# Reading a Designed Binder, Mutation by Mutation

Our target is a toxin of the PemK/MazF family, from a type II toxin-antitoxin system in the bacterium Fructobacillus. The sequence we work with may be one domain of it. Toxins of this family are best known for cutting RNA.

Target sequence: MYRPRQGDIIWLDFDPALGIEIKKRRPALVVSSNKFHVITKMVLVVPITSQLRKWKSRFLLNGYQVKGQVNTNQLYSFDLSQRRPIFIQKFKKQDFYQVMDLIHGNFDDSSIHKKKPLGLFLFHLNTLPNKSGTRIIRVI

The site we care about draws on helices, strands and loops. It is largely greasy, rich in leucine, isoleucine and phenylalanine, with some polar and charged residues among them. A binder here has to cover the grease and still satisfy the polar spots.

The binder is a small protein of 67 residues, built from three helices. We start here.

Starting binder: SDAFFIFLLQINVTYAQAKVERNPKMGEEVRRALKEFRSRVKRELGDSLPPVREALRELDELIRRVS

Backbone model:
Amino acid sequence: MYRPRQGDIIWLDFDPALGIEIKKRRPALVVSSNKFHVITKMVLVVPITSQLRKWKSRFLLNGYQVKGQVNTNQLYSFDLSQRRPIFIQKFKKQDFYQVMDLIHGNFDDSSIHKKKPLGLFLFHLNTLPNKSGTRIIRVI
Amino acid sequence: SDAFFIFLLQINVTYAQAKVERNPKMGEEVRRALKEFRSRVKRELGDSLPPVREALRELDELIRRVS
Repeated sequence: MYRPRQGDIIWLDFDPALGIEIKKRRPALVVSSNKFHVITKMVLVVPITSQLRKWKSRFLLNGYQVKGQVNTNQLYSFDLSQRRPIFIQKFKKQDFYQVMDLIHGNFDDSSIHKKKPLGLFLFHLNTLPNKSGTRIIRVI
Repeated sequence: SDAFFIFLLQINVTYAQAKVERNPKMGEEVRRALKEFRSRVKRELGDSLPPVREALRELDELIRRVS
């Protein structure tokens, strides 16, 4: 049985929880590491869309079987066991580095942090309104 | 959920790995930044969760490889 690996372009079922006329199957790029998949049972993907935009967050595919752009604004964490992943092709290494730069850039919104080498960040998600344990989302 | 910020931690580690692979001699400032990030990860997230422990291990590997 196929198990998605980092850098695979795959077909998979997306869960269209909201939205009208949502496509059931779309291509996506696997960005998470293989060790992450083993440890968490989750895979991180970014979808590939044929709806082209001139946004800096979009990576245009050239020389691939799949046409369109990688949409780095939409990171999904999926258990792919329910989503029927099918391998399409490998992403090129240099393109993968550029996509990772774009993904990282979506999180690095800080004029205060412009002096950080590498721009590494960590933040806590506030998943519930709570009184004592509220975790502030911040880039560090 | 807890899975989400573990996922973002993985994004940072993957990005750092790509940067180091692209430029393996990145200098002492980069090593210092990796050490600081590692310390922040340990402080904020601890090391009780297996994916956090793996991320810390990967950061240690990167720190050793930066010359």

Everything that follows, structures and outcomes alike, is computed from models of the interface; none of it is measured at the bench. The starting binder has no reliably placed structure on the target, so at first we can't say what its residues touch. In each round, we apply one or more mutations to the current lead and compare the result with it.

## L8A

The first mutation is in helix 1, where Leu8 becomes alanine. That trims a greasy side chain to a stub. We have no trustworthy contacts for Leu8 at this stage.

L8A on this binder: it is predicted to bind the target more loosely. The starting design remains the current lead. Ala8 has no dependable placement either, so the contacts can't explain the result. Lost greasy surface is a reasonable guess.

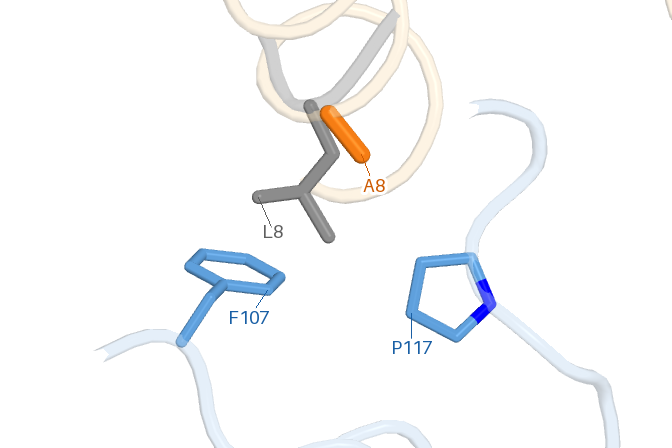
Close-up of L8A, with the old side chain in gray, the new one in orange and target residues Phe107 and Pro117 in blue; the old binder is laid onto the new pose. The close-ups each come from a single predicted structure, whose polar contacts are dashed; a bond that most other predictions lack is treated as absent in the text.

## R22M + M26Y + E44D

Three mutations come together. Arg22, in helix 1, becomes methionine and loses its charge. Met26, in the loop after that helix, becomes tyrosine. Glu44, in helix 2, becomes aspartate, which keeps the charge on a shorter arm. The old contacts are still unknown.

In this model, the trio renders the binder less sticky toward the target, by prediction. We keep the starting design. No reliable interface appears, so nothing tells us which mutation matters.

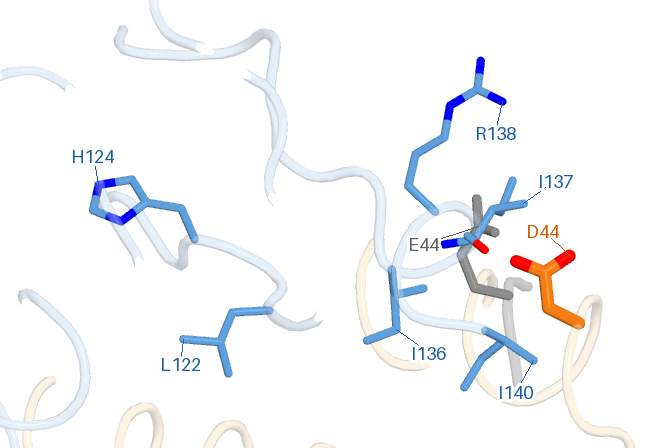
Close-up of E44D, with target residues Leu122, His124, Ile136, Ile137, Arg138 and Ile140.

## Y15Q + E29Y + E54M

In helix 1, Tyr15 becomes glutamine, trading an aromatic ring for a polar chain. In helix 2, Glu29 becomes tyrosine. In helix 3, Glu54 becomes methionine and gives up its negative charge. Again, we can't say what the old residues touch.

The short version for Y15Q + E29Y + E54M: likely worse binding. The starting design stays in place. The model still gives no interface we can trust, and the three effects can't be separated.

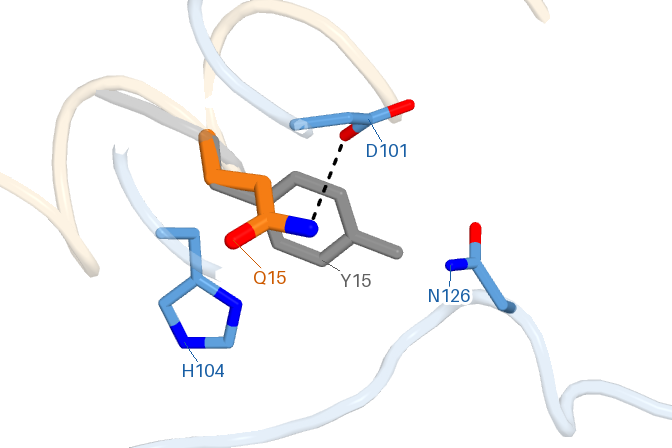
Close-up of Y15Q, with target residues Asp101, His104 and Asn126; the old binder is laid onto the new pose.

## Q10E + K19R + F37Y

Now Gln10, in helix 1, becomes glutamate, gaining a negative charge. Lys19, in the same helix, becomes arginine, keeping its positive charge. Phe37, in helix 2, becomes tyrosine, which adds a hydroxyl to the ring. The old residues have no dependable contacts.

Q10E + K19R + F37Y on this binder: it is predicted to bind the target far more tightly. This is the new current lead, and for the first time we have an interface to read. Glu10 hydrogen-bonds to both the backbone and the side chain of the target's Ser33, and sits against Ser32, Phe36 and Leu44. Arg19 rests on Leu125, and Tyr37 on Phe121 and Leu122. Glutamate's charge may strengthen the hydrogen bonding at Ser33, but the three mutations share the credit.

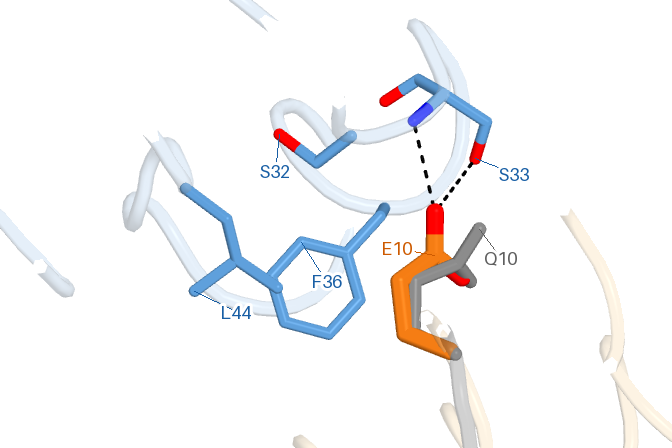
Close-up of Q10E, with target residues Ser32, Ser33, Phe36 and Leu44; the old binder is laid onto the new pose.

## E54R

One mutation this time. Glu54, in helix 3, lies against the target's Lys35 and Ile39 and forms a salt bridge with Lys35. Arginine reverses its charge.

In this model, E54R renders the binder less sticky toward the target, by prediction. The mutation is dropped. Arg54 still touches Lys35 and Ile39, but the salt bridge is gone. The binder also shifts, and Tyr15 and Leu34 now reach Leu120, while Met26 reaches Leu118. Those new contacts don't make up the difference. The likely reason is that two positive charges now face each other.

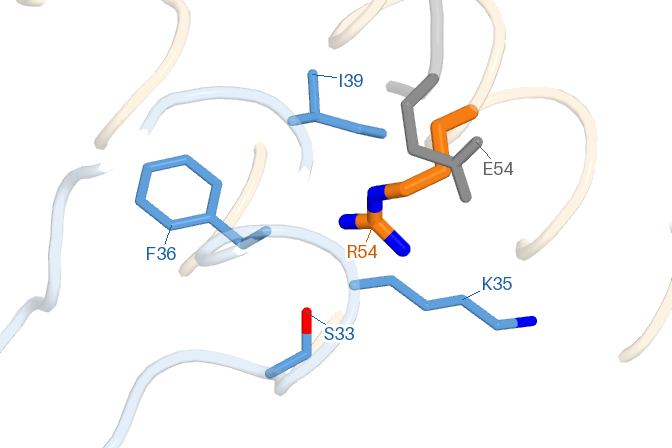
Close-up of E54R, with target residues Ser33, Lys35, Phe36 and Ile39.

## R22W + A33V + E54K

Arg22 lies on the target's Tyr97 and forms a salt bridge with Asp101; it becomes tryptophan. Ala33, in helix 2, only grazes His124 and Leu125; it becomes the bulkier valine. Glu54, with its salt bridge to Lys35, becomes lysine.

The short version for R22W + A33V + E54K: likely far worse binding. The current lead holds. The model no longer places the binder with any confidence, so there are no new contacts to read. Two of these mutations remove a charge partner, which may well hurt, but we can't divide the blame.

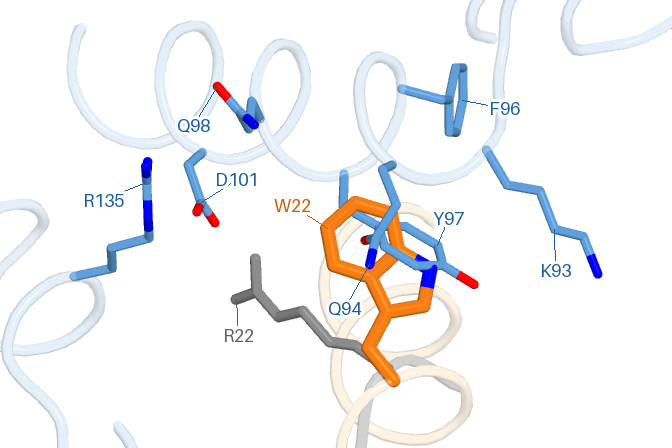
Close-up of R22W, with target residues Lys93, Gln94, Phe96, Tyr97, Gln98, Asp101 and Arg135; the variant is laid onto the earlier design's pose.

## R19H + Y37K + E54V

Arg19 rests on the target's Leu125 and becomes histidine. Tyr37 covers Phe121 and Leu122 and becomes lysine. Glu54, paired with Lys35 and touching Ile39, becomes the uncharged valine.

R19H + Y37K + E54V on this binder: it is predicted to bind the target far more loosely. We return to the current lead. The placement is lost again. Swapping an aromatic ring for a charged chain beside Phe121 and Leu122 is a plausible contributor, though only one of three.

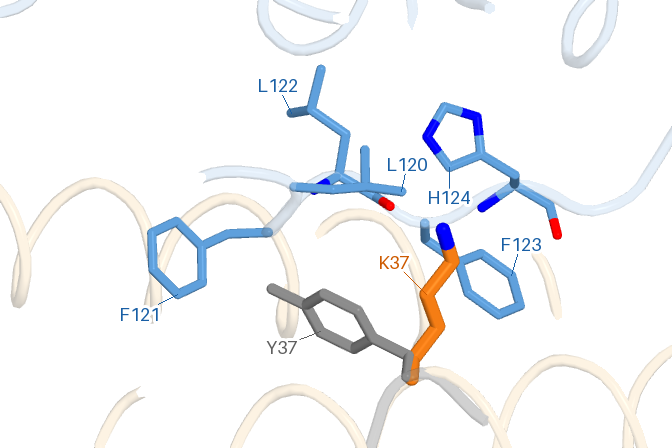
Close-up of Y37K, with target residues Leu120, Phe121, Leu122, Phe123 and His124; the variant is laid onto the earlier design's pose.

## Y15M

A single mutation, so a cleaner question. Tyr15, in helix 1, sits among the target's Met100, Asp101, His104 and Phe123. Methionine is greasy and flexible, but has no ring.

In this model, Y15M renders the binder far less sticky toward the target, by prediction. Tyr15 stays. The variant has no reliable interface, so we can't see what Met15 does. The likely loss is the aromatic ring, which methionine can't replace.

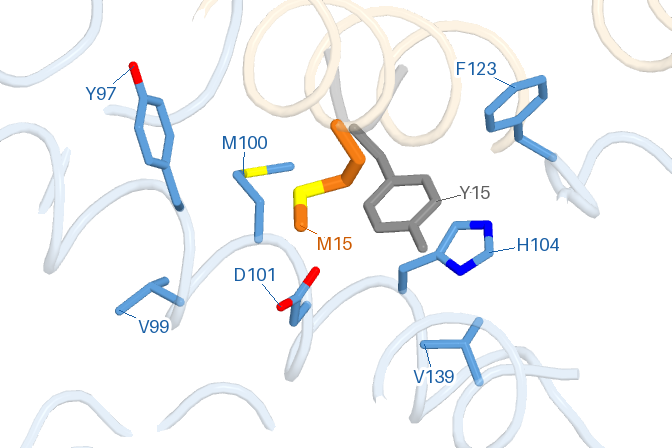
Close-up of Y15M, with target residues Tyr97, Val99, Met100, Asp101, His104, Phe123 and Val139; the variant is laid onto the earlier design's pose.

## Y15D + L34S + E44K

Tyr15 becomes aspartate, small and negatively charged. Leu34, in helix 2, lies on the target's Phe123 and becomes serine. Glu44, also in helix 2, touches Leu118 and becomes lysine.

The short version for Y15D + L34S + E44K: likely far worse binding. None of the three is carried forward. The modelled interface dissolves. Aspartate at 15 would bring a negative charge near Asp101, and that probably doesn't help, but the round can't isolate it.

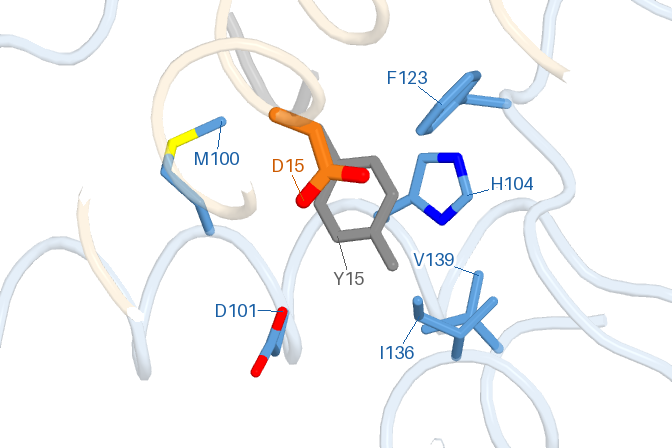
Close-up of Y15D, with target residues Met100, Asp101, His104, Phe123, Ile136 and Val139; the variant is laid onto the earlier design's pose.

## F5H + I11L + Y37L

In helix 1, Phe5 has no lasting contact with the target and becomes histidine. Ile11, against Leu44, Leu75 and Ile103, becomes leucine, equally greasy but shaped differently. Tyr37, on Phe121 and Leu122, also becomes leucine.

F5H + I11L + Y37L on this binder: it is predicted to bind the target far more loosely. The current lead is unchanged. No dependable contacts survive in the model. Two of these mutations keep a greasy side chain, so lost greasiness alone is a poor explanation, and the contacts don't supply a better one.

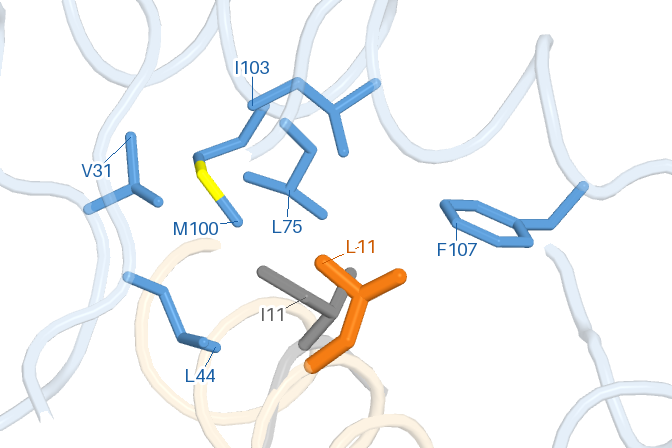
Close-up of I11L, with target residues Val31, Leu44, Leu75, Met100, Ile103 and Phe107.

## M26L

Back to one mutation. Met26, in the loop between helices 1 and 2, just grazes the target's Leu125. Leucine is similarly greasy but branched.

In this model, M26L renders the binder stickier toward the target, by prediction. It becomes the current lead. Curiously, Leu26 itself has no lasting contact. The binder shifts, and Glu21 gains a salt bridge with the target's Lys93. That pairing of opposite charges may help, but the link to position 26 is indirect.

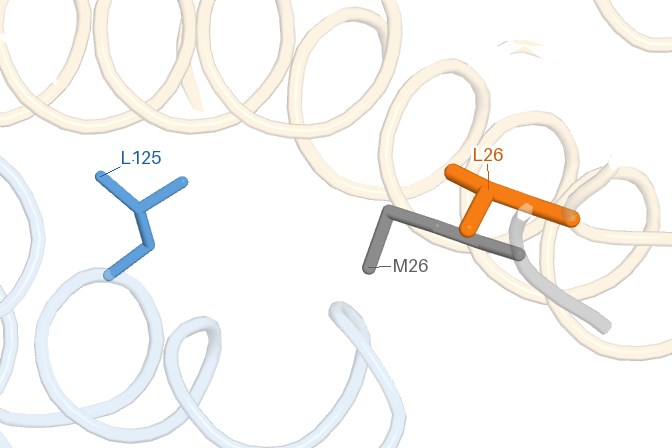
Close-up of M26L, with target residue Leu125.

## A18S

Ala18, in helix 1, sits against the target's Tyr97 and Met100. Serine is nearly the same size, with a hydroxyl added.

The short version for A18S: likely better binding. Serine is carried forward. The pose moves again, yet Ser18 touches the same two residues, Tyr97 and Met100. The contacts don't explain the gain; all we can say is that a small polar side chain suits this spot.

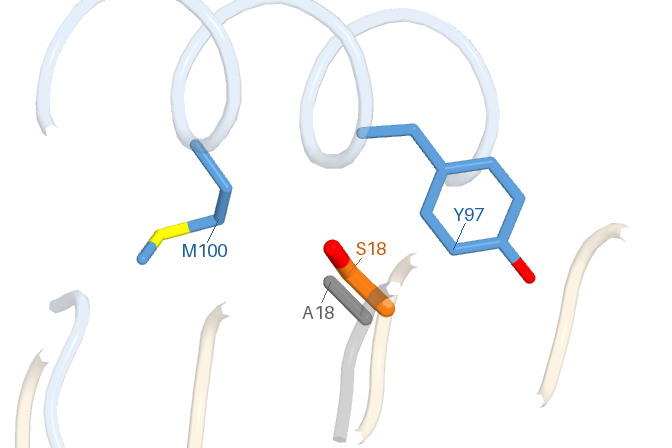
Close-up of A18S, with target residues Tyr97 and Met100.

## F4L + F7I + E44Q

In helix 1, Phe4 has no lasting contact and becomes leucine. Phe7 lies on the target's Phe36, Leu44, Ser77 and Val139, and becomes isoleucine, smaller and without a ring. In helix 2, Glu44 has no lasting contact in the present pose and becomes the neutral glutamine.

F4L + F7I + E44Q on this binder: it is predicted to bind the target more tightly, and all three mutations join the current lead. Leu4 now grazes Ile136, Ile7 sits on Leu44 and Ile136, and Gln44 rests on Leu125. Nearby, Phe5 reaches Asn126, Leu8 reaches Leu125 and Ile11 reaches Phe107. In exchange, Ile11 leaves Leu44, Ser18 leaves Met100 and Arg19 leaves Leu118. The smaller residue at 7 may let helix 1 settle differently, but the gain belongs to the group.

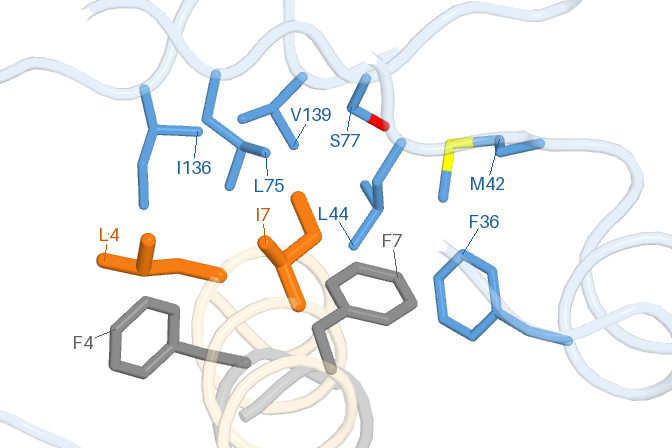
Close-up of F7I and F4L, with target residues Phe36, Met42, Leu44, Leu75, Ser77, Ile136 and Val139.

## A3R + E21L + P51K

Ala3, at the start of helix 1, has no lasting contact and becomes arginine. Glu21, later in that helix, hydrogen-bonds to the target's Tyr97 and lies against it; it becomes leucine. Pro51, in helix 3, touches Ile39 and Thr40 and becomes lysine.

In this model, the trio renders the binder far less sticky toward the target, by prediction. The current lead stands. The variant has no trustworthy placement. Leucine can't make the side-chain hydrogen bond that Glu21 makes, a possible part of the loss, but only a part.

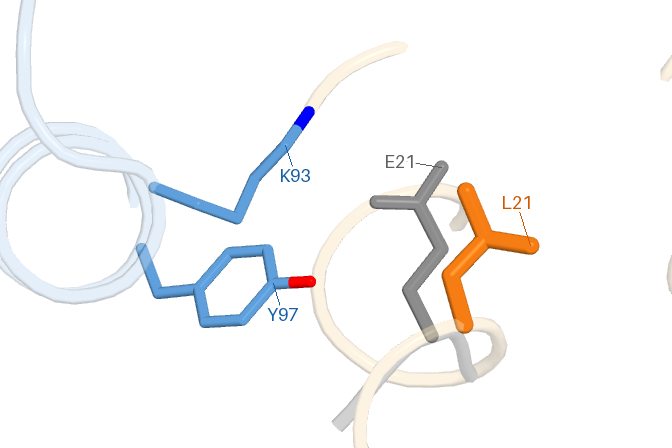
Close-up of E21L, with target residues Lys93 and Tyr97; the variant is laid onto the earlier design's pose.

## L34E

Leu34, in helix 2, now lies against the target's Leu120. Glutamate puts a negative charge there.

The short version for L34E: likely far worse binding. Leucine stays. Glu34 has no lasting contact, and the pose shifts. Ile11 picks up Leu44 and Ile103, but Phe5 loses Leu125 and Asn126, and Leu8 loses Phe123. The likely reason is simple: a charged side chain is a poor partner for a leucine.

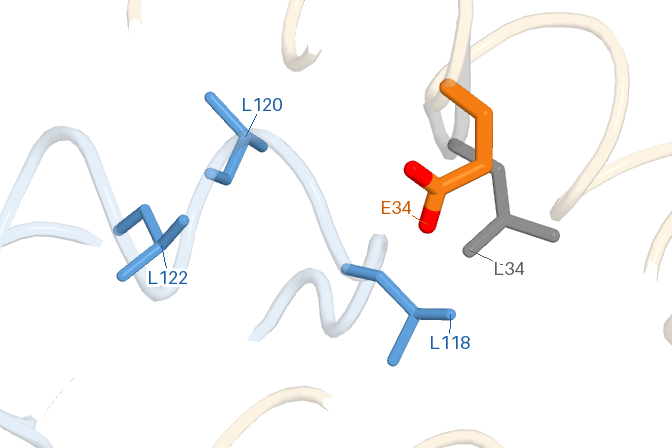
Close-up of L34E, with target residues Leu118, Leu120 and Leu122.

## L8I + E21Q + E58M

Leu8 touches the target's Phe107, Phe123 and Leu125, and becomes isoleucine. Glu21, hydrogen-bonded to Tyr97, becomes glutamine, which is polar but neutral. Glu58, in helix 3, only brushes Lys35 and becomes methionine.

L8I + E21Q + E58M on this binder: it is predicted to bind the target about as well as the current lead, which we therefore keep. Ile8 has just a light touch on Phe121. Gln21 still lies on Tyr97 but loses the hydrogen bond, while Arg22 gains one to the backbone of Tyr97. Met58 has no lasting contact. Ile11 swaps Phe107 and Phe123 for Leu44, Ser18 regains Met100, and Phe5 loses Asn126. Gains and losses may simply offset each other.

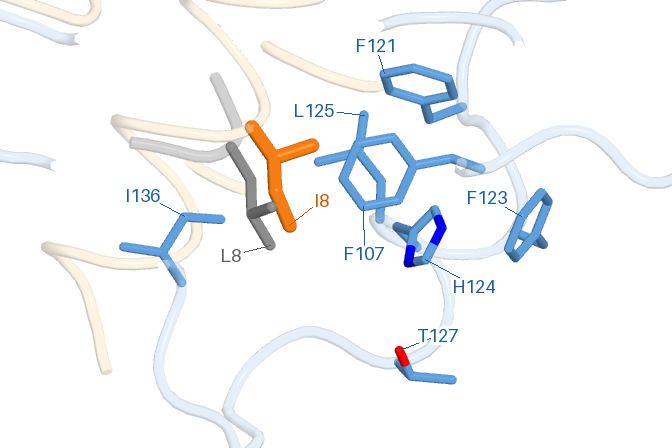
Close-up of L8I, with target residues Phe107, Phe121, Phe123, His124, Leu125, Thr127 and Ile136.

## I11T

Ile11 in the current lead lies against the target's Leu75, Phe107 and Phe123. Threonine is also branched, but smaller and partly polar.

In this model, I11T renders the binder far less sticky toward the target, by prediction. Isoleucine stays. The interface is no longer modelled with confidence. The probable reason is that threonine offers less greasy surface to a greasy pocket.

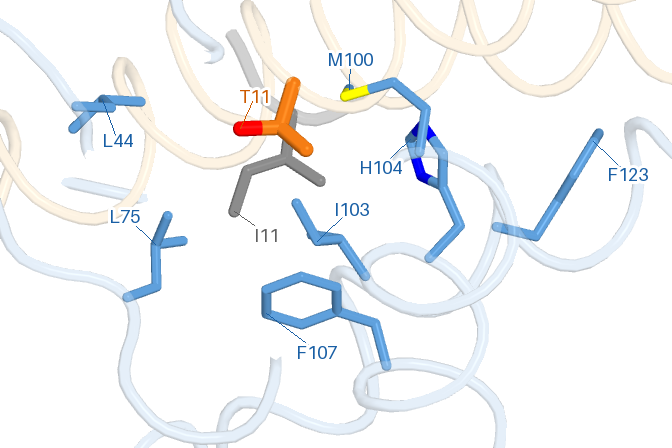
Close-up of I11T, with target residues Leu44, Leu75, Met100, Ile103, His104, Phe107 and Phe123.

## I7A + A16V + Y37M

Ile7 touches the target's Leu44 and Ile136 and becomes alanine. Ala16, also in helix 1, touches Leu120 and becomes valine. Tyr37 lies on Leu122 and becomes methionine.

The short version for I7A + A16V + Y37M: likely far worse binding. The current lead is kept. No reliable contacts remain. Alanine at 7 leaves less to cover Leu44 and Ile136, a reasonable suspect, though the other two mutations are just as present.

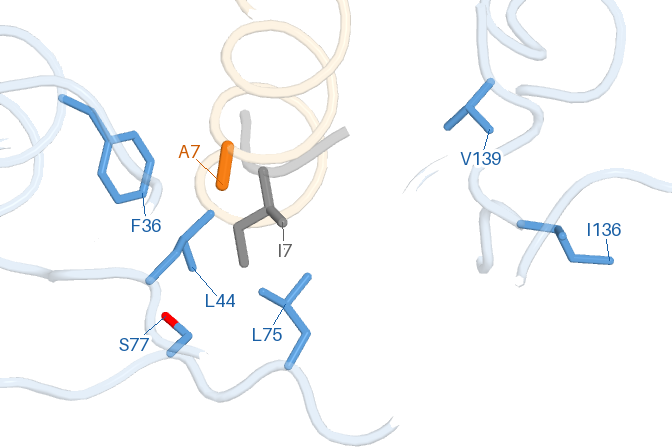
Close-up of I7A, with target residues Phe36, Leu44, Leu75, Ser77, Ile136 and Val139.

## E10L

Glu10 hydrogen-bonds to the backbone and side chain of the target's Ser33, and lies against Ser32, Phe36 and Leu44. Leucine is greasy and has no polar group in its side chain.

E10L on this binder: it is predicted to bind the target far more loosely. Glutamate stays. The model loses its confident placement. Leucine could still meet Phe36 and Leu44, but it can't hydrogen-bond to Ser33 through its side chain, and that is the likely cost.

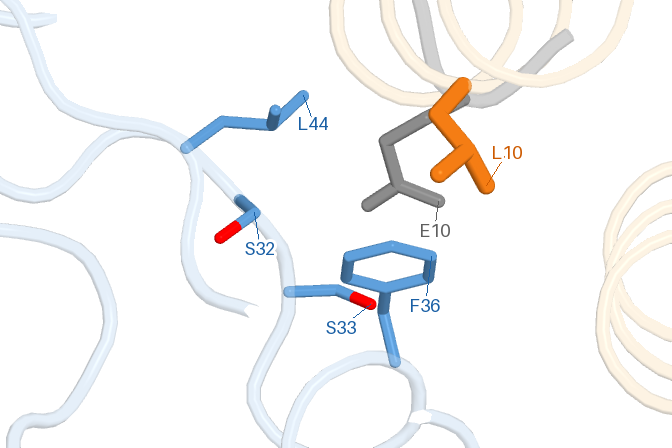
Close-up of E10L, with target residues Ser32, Ser33, Phe36 and Leu44.

## The best design overall

The best design is the one that emerges from F4L + F7I + E44Q, built on the mutations kept before it. It is predicted to bind far better than the starting design, with a confidently modelled interface.

Final binder: SDALFIILLEINVTYAQSRVERNPKLGEEVRRALKEYRSRVKRQLGDSLPPVREALRELDELIRRVS

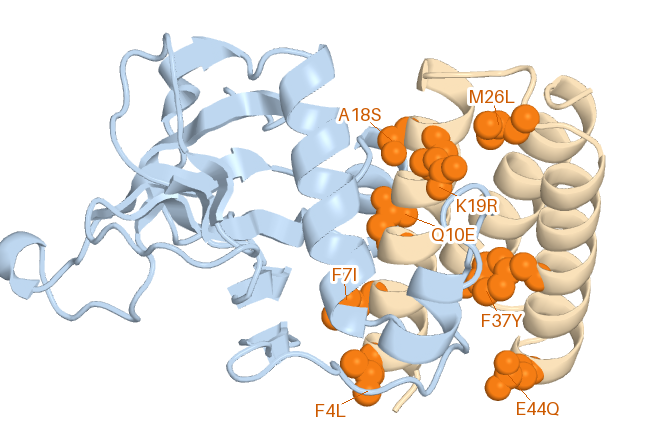
The whole final complex, with the target in pale blue, the binder in pale orange and the side chains that differ from the start shown as orange spheres.

## What this target wants from a binder

Helix 1 carries most of the interface. The predictions favor a greasy stripe along it. Ile11 faces Leu75, Phe107 and Phe123, and threonine alone is costly there. Leucine also appears in a losing group, so shape may matter too. Leu8 covers Phe107, Phe123 and Leu125; alanine is unfavorable in the starting design, while isoleucine is tolerated in a mixed group. At position 7, isoleucine does well in company and alanine badly, also in company.

Tyr15 looks hard to replace. Methionine alone is strongly unfavorable, and the groups carrying glutamine or aspartate fare worse too. Keep an aromatic ring near Met100, Asp101, His104 and Leu120.

The polar spots want specific partners. Glu10 serves Ser33, and leucine fails there; its edge over glutamine is less certain, because that mutation came with two others. Glu54 pairs with Lys35, so the predictions favor a negative charge there and disfavor arginine. Arg22 pairs with Asp101, and both groups that replace it do worse, though neither isolates it. Glu21 meets Tyr97; glutamine is tolerated in a group, while the group with leucine does badly.

Helix 2 supplies support. Leu34 should stay greasy against Leu120, since glutamate alone is strongly unfavorable. Tyr37, on Leu122, arrives in a winning group, and every group that removes it loses. Small changes count as well: serine at 18 and leucine at 26 are each favored on their own, for reasons the contacts don't reveal.

So the predictions favor matching grease with grease, keeping the ring at 15, and giving Ser33, Lys35 and Asp101 their polar or charged partners. What to avoid is a charge against the leucines, a like charge facing Lys35, or a trimmed side chain in the greasy stripe of helix 1.